Editing a nanobody against a YlxR domain-containing protein

The target is a YlxR domain-containing protein from unclassified Armatimonadota: MSEPVRRCVVCKTRRPQRELLRLRSHPQGKTLVWGHRGVGRSAYACPETCQAAMMEPARLARALKRPISPDEIPLTI

The starting binder is a nanobody, numbered sequentially along its chain: QVQLQESGGGLVQAGGSLRLSCAASGSSSTPALMGWYRQAPGKQREFVAISVVDYTLYAGSVKGRFTISRDNAKNTVYLQMNSLEPEDTAVYYCNVLHRNKFYWGQGTQVTVSA

Every structure and effect on binding here is a computational prediction, not a measurement.

Binder Y55, in CDR2, hydrogen-bonds to the backbone of target R22 and rests against target G35 and H36. In which direction is Y55→N predicted to shift affinity?

Prediction: Downward; affinity likely drops. The candidate cannot be placed reliably on the target. Asparagine probably covers less surface than the ring, a loss this design may be unable to absorb. The starting design remains the incumbent, the best so far.

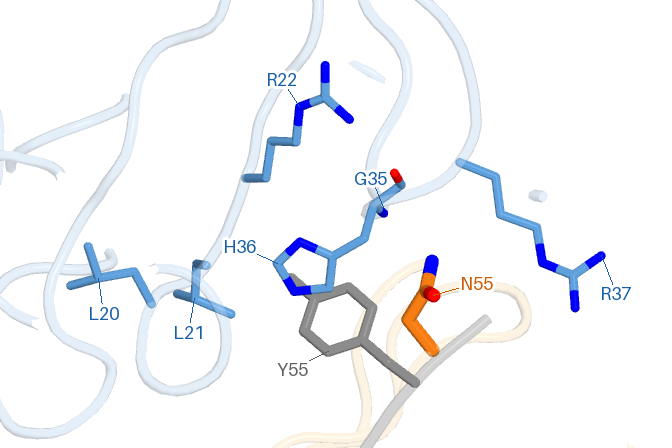
Y55→N near target R22, G35 and H36, with the old side chain gray, the new one orange and target residues blue. These views use one predicted model apiece and draw its polar contacts as dashes; some don't hold up in repeat predictions, and the text doesn't count them.

Binder P31 (CDR1) grazes target I77, I50 (CDR2) lies against target L21 and P47, and F102 (CDR3) meets target Q51 and A52. Does P31→V + I50→K + F102→Y improve predicted binding?

Prediction: No, it makes binding far worse. No dependable pose emerges, and the edits are dropped. A lysine charge beside nonpolar target L21 and P47 is a plausible cause, though no edit is tested alone.

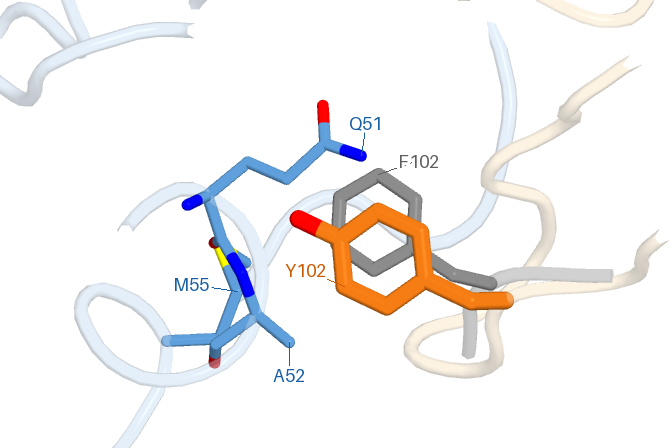
F102→Y laid onto the earlier pose, near target Q51, A52 and M55.

Binder A32, in CDR1, only brushes target W34 and I77. If we make A32→V, do we lose predicted affinity?

Prediction: No, affinity is roughly kept. Valine reaches target W34, L75 and T76, but binder D54 loses its hydrogen bonds to the backbone of target H36 and R37. Gains and losses may cancel, and the incumbent stays.

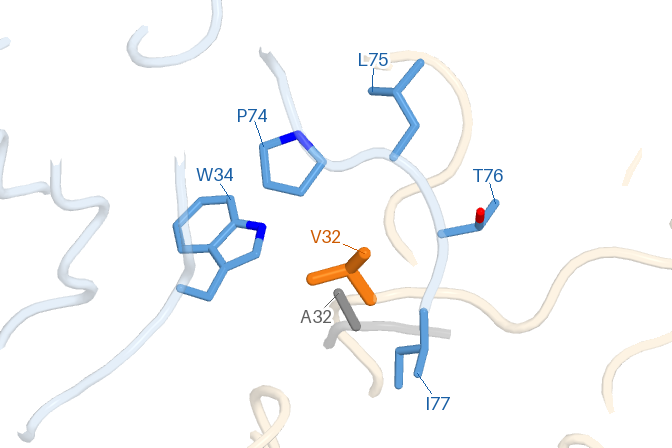
A32→V beside target W34, L75, T76 and I77.

Binder V52, in CDR2, sits against target W34. Can I order V52→W and expect to keep binding?

Prediction: No, binding likely drops. The modelled placement becomes uncertain, perhaps because tryptophan is too bulky for the space beside the target's own tryptophan. Valine stays.

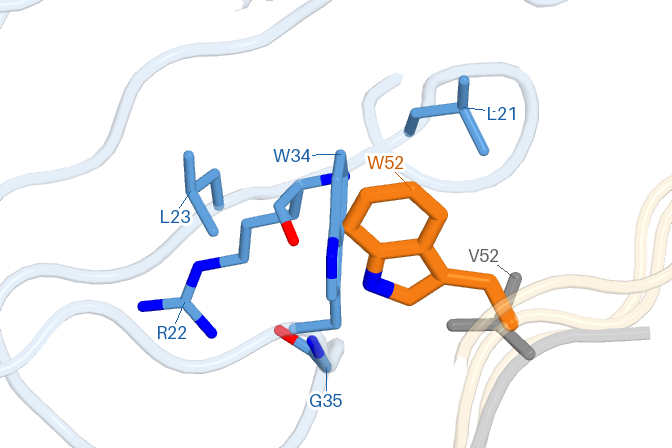
V52→W laid onto the earlier pose, near target L21 and W34.

Binder L97, in CDR3, also leans on target W34. Is the L97→K variant expected to enhance binding?

Prediction: Yes, it enhances binding. Lysine lies along target M55 and L75, probably using its hydrocarbon stem. In CDR1, binder A32 gains a backbone-to-backbone hydrogen bond with target L75, and binder T30 meets target I77. This closer fit to the target's tail may outweigh the hydrogen bonds that binder D54 loses. The candidate becomes the incumbent.

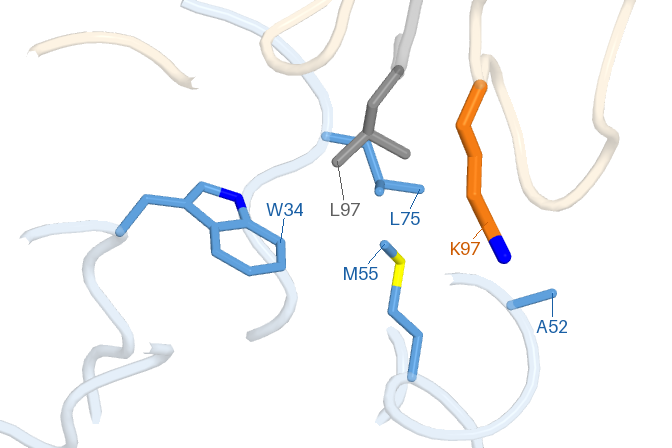
L97→K among target W34, A52, M55 and L75.

Binder L57, in CDR2, nestles against target E19, L20, L21 and P47. How would L57→Q change predicted engagement?

Prediction: It weakens engagement greatly. The candidate has no trustworthy pose and is set aside. This patch is largely nonpolar, so an amide would probably give up water without finding good partners.

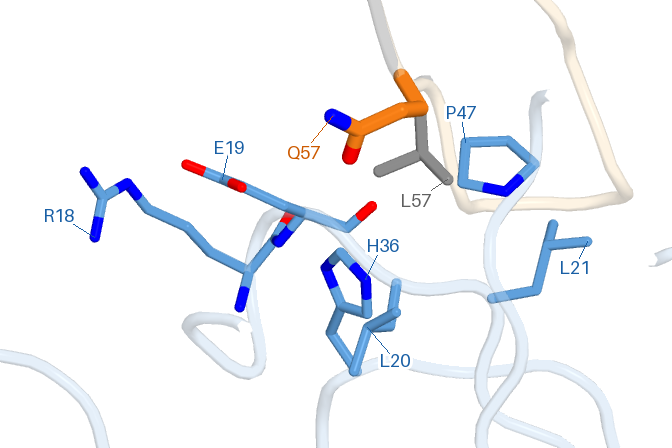
L57→Q laid onto the earlier pose, near target E19, L20, L21 and P47.

In the incumbent's CDR2, V52 touches target W34, Y55 bonds to the target R22 backbone and lies along target W34 to H36, and L57 covers target E19 to L21 and P47. Which way should V52→I + Y55→R + L57→I move computed affinity?

Prediction: Sharply downward, with no reliable placement. Even isoleucine changes shape at closely fitted spots, and arginine adds charge near target R22. Any of these could be responsible, and none is kept.

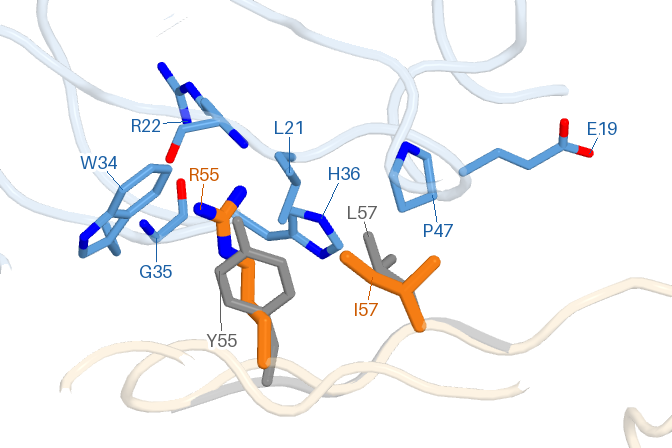
L57→I + Y55→R laid onto the earlier pose, near target L21, R22, H36 and P47.

Binder Y55 still has its hydrogen bond to the target R22 backbone and its contacts with target W34 to H36. Does Y55→F improve predicted binding?

Prediction: No, it makes binding far worse, and the pose is uncertain. Only a hydroxyl is removed, which suggests that a ring here needs a polar tip to sit well near the target's backbone. Tyrosine stays.

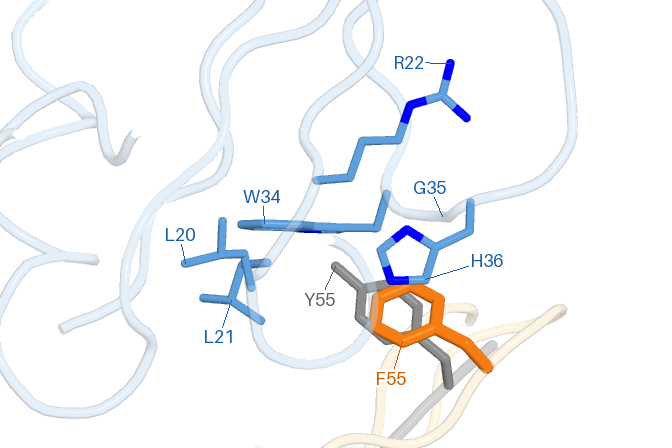
Y55→F beside target R22, W34, G35 and H36.

Binder A32 now rests on target L75 and T76, with a backbone hydrogen bond to L75. If we make A32→S, do we lose predicted affinity?

Prediction: Yes, affinity falls steeply. No convincing pose is found, and alanine stays. Serine could make the same backbone bond, so the likelier problem is a hydroxyl in nonpolar surroundings, where valine was tolerated earlier.

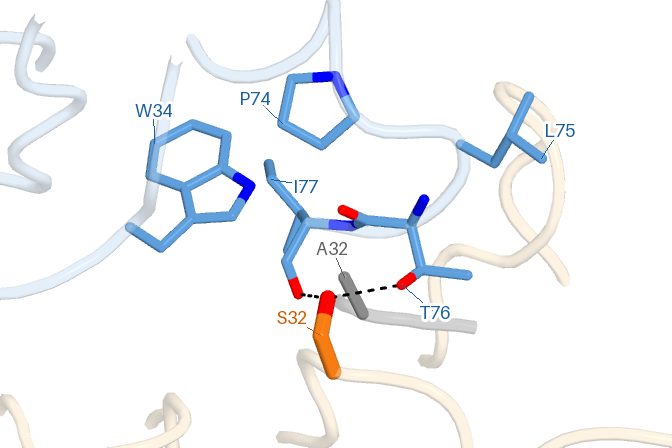
A32→S near target W34, L75 and T76.

Binder S29, in CDR1, touches target T76. Can I order S29→R and expect to keep binding?

Prediction: Yes, binding should improve. Arginine touches the same target threonine and adds no new partner, so the contacts do not explain the gain. R29 joins the incumbent.

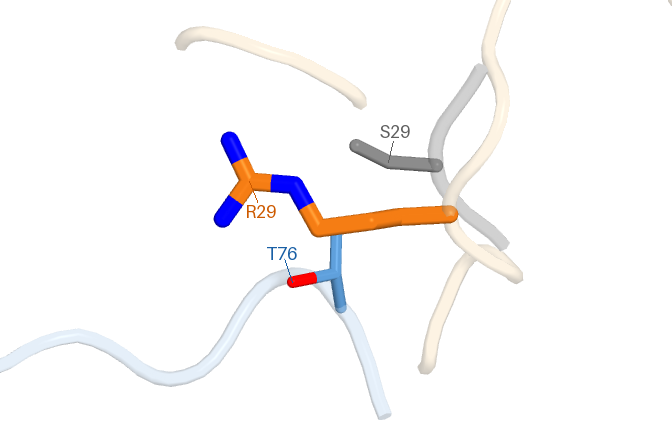
S29→R beside target T76.

Binder V52 now contacts both target L21 and W34. Is the V52→A variant expected to enhance binding?

Prediction: No, it greatly reduces binding. The candidate finds no settled position and is discarded. Alanine probably leaves a gap. Since tryptophan also fared poorly, this spot seems to suit a side chain of about valine's size.

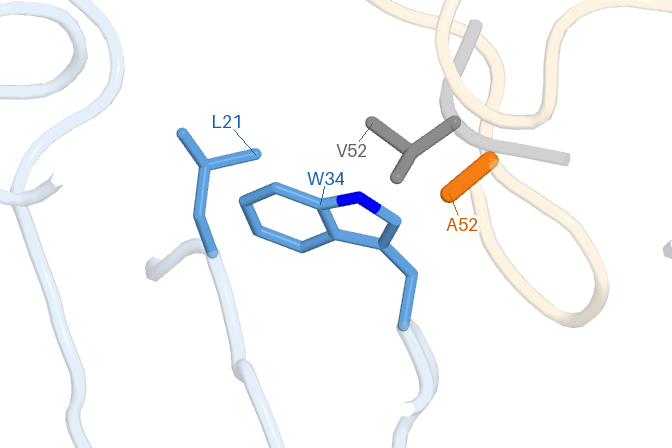
V52→A near target L21 and W34.

Binder T30 touches target I77 and pairs with its backbone, binder I50 contacts target L21, and binder F102 contacts target A52. How would T30→I + I50→V + F102→E change predicted engagement?

Prediction: It strengthens engagement. I30 keeps the backbone bond and offers target I77 a nonpolar neighbor, while V50 and E102 only skim the target. Binder R29 gains a hydrogen bond to target T76, and binder K97 gains one to target Q51. These may help, but no single edit can take the credit. All three enter the incumbent.

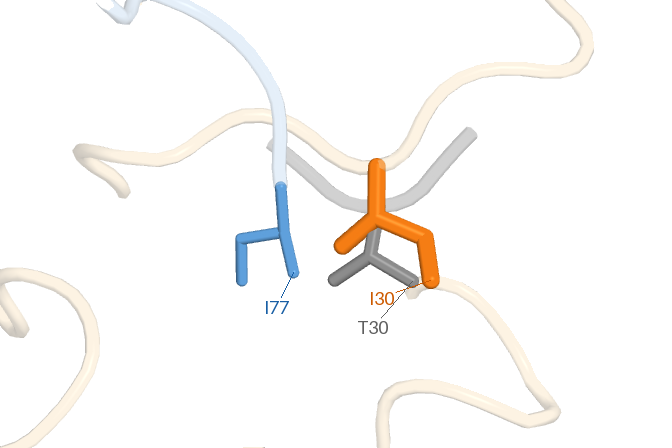
T30→I beside target I77.

Binder R29 bonds to target T76, L33 in CDR1 contacts target L21, W34 and M55, and Y55 retains its bond to target R22. In which direction is R29→E + L33→R + Y55→K predicted to shift affinity?

Prediction: Far downward, without a credible pose. Arginine at 33 would push a charge into a hydrophobic cluster, though the charge reversal at 29 or the lysine near target R22 could also be to blame. The incumbent stands.

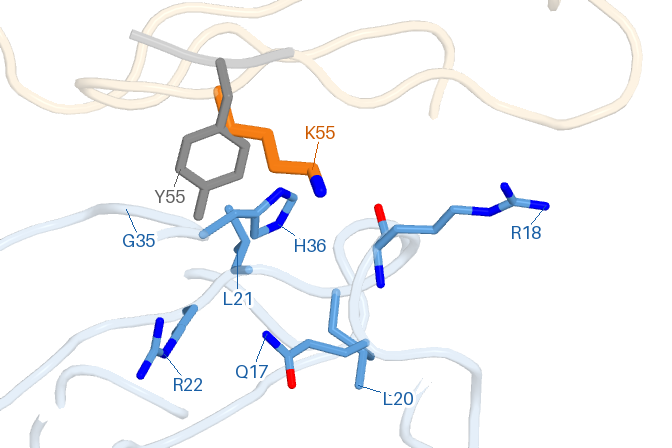
Y55→K laid onto the earlier pose, near target R18, R22 and H36.

Binder A32 lies on target L75 and T76, L33 on target L21, W34 and M55, and Y55 along target W34 to H36 while bonding to R22. Does A32→G + L33→I + Y55→Q improve predicted binding?

Prediction: No, it makes binding far worse. Q55 preserves the bond to the target R22 backbone, but I33 loses target L21, and binder G32 and I30 lose their backbone bonds to target L75 and I77. A loosened CDR1, perhaps from flexible glycine, is a reasonable but unisolated cause. The edits are dropped.

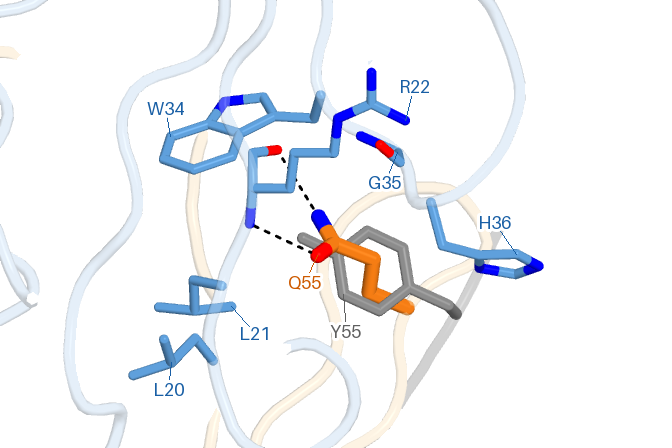
Y55→Q near target L21, R22, G35 and H36.

Binder Y55 still spans target R22 and W34 to H36, but the incumbent has changed since the first candidate. If we make Y55→N now, do we lose predicted affinity?

Prediction: No, affinity is about the same. Asparagine gives up the ring's contacts and hydrogen-bonds to target H36. The same edit hurt earlier, so the improved grip elsewhere may have made tyrosine dispensable. With no clear gain, the incumbent stays.

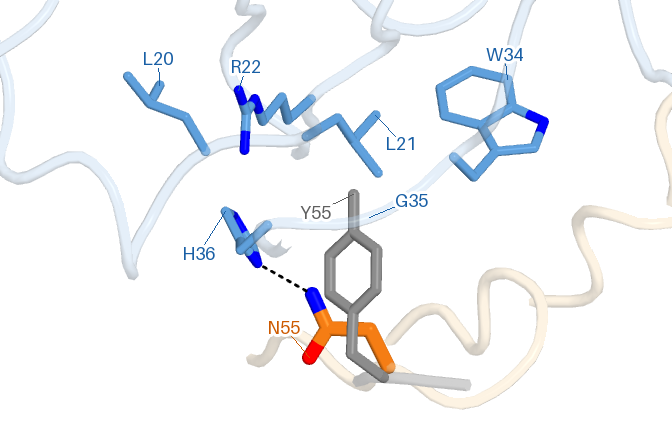
Y55→N beside target R22, W34, G35 and H36.

Binder Y55 keeps those same contacts, L57 covers target E19 to L21 and P47, and N100 in CDR3 grazes target M55. Can I order Y55→N + L57→F + N100→P and expect to keep binding?

Prediction: Yes, binding should improve. F57 covers the same patch as leucine, N55 only brushes target H36, and P100 has no lasting target contact. Binder K63 also no longer sits close to the like-charged target R18. Since Y55→N alone was neutral, the gain probably involves the larger nonpolar ring or a loop stiffened by proline, which cannot be separated here. All three edits are kept.

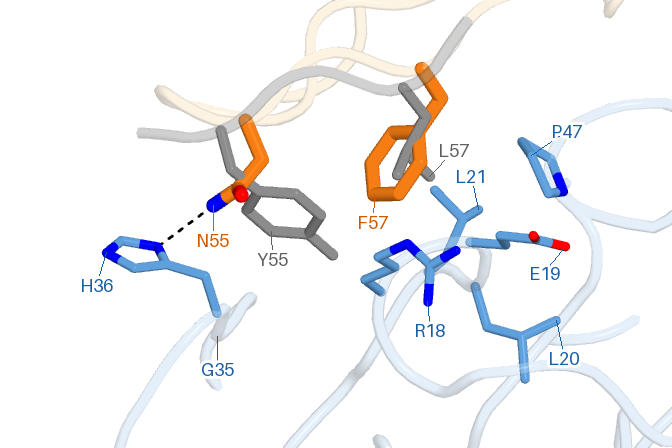
L57→F + Y55→N near target E19, L20, L21, H36 and P47.

This last incumbent is the best overall, with a confidently modelled interface and far better predicted binding than the start. It carries S29→R + T30→I + I50→V + Y55→N + L57→F + L97→K + N100→P + F102→E.

Its sequence is: QVQLQESGGGLVQAGGSLRLSCAASGSSRIPALMGWYRQAPGKQREFVAVSVVDNTFYAGSVKGRFTISRDNAKNTVYLQMNSLEPEDTAVYYCNVKHRPKEYWGQGTQVTVSA

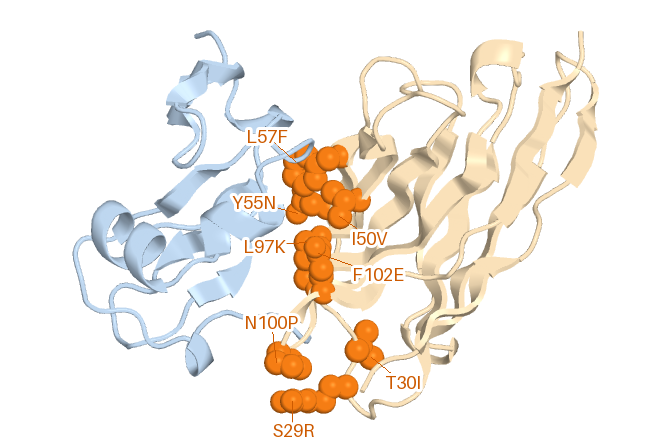
The final complex, with the target pale blue, the binder pale orange and side chains that differ from the start as orange spheres.

The predictions favor a binder whose CDR1 pairs backbone to backbone with target L75 and I77, with arginine at 29, isoleucine tolerated at 30 and a small nonpolar residue at 32. Target W34 is covered by binder L33, V52 and V53, with valine preferred at 52. The patch of target E19 to L21 and P47 suits leucine or phenylalanine at binder 57. Binder K97 and framework Y37 hydrogen-bond to target Q51, while framework F47 meets target P47 and E48 and binder R99 bonds to the backbone of target P70 and I73, although Y37, F47 and R99 were never varied.

The predictions argue against serine at binder 32, glutamine at 57, much larger or smaller residues at 52, and phenylalanine at 55, where asparagine is tolerated only in the improved designs. Charges at binder 33 and 50 also look risky, though that evidence comes only from combined edits.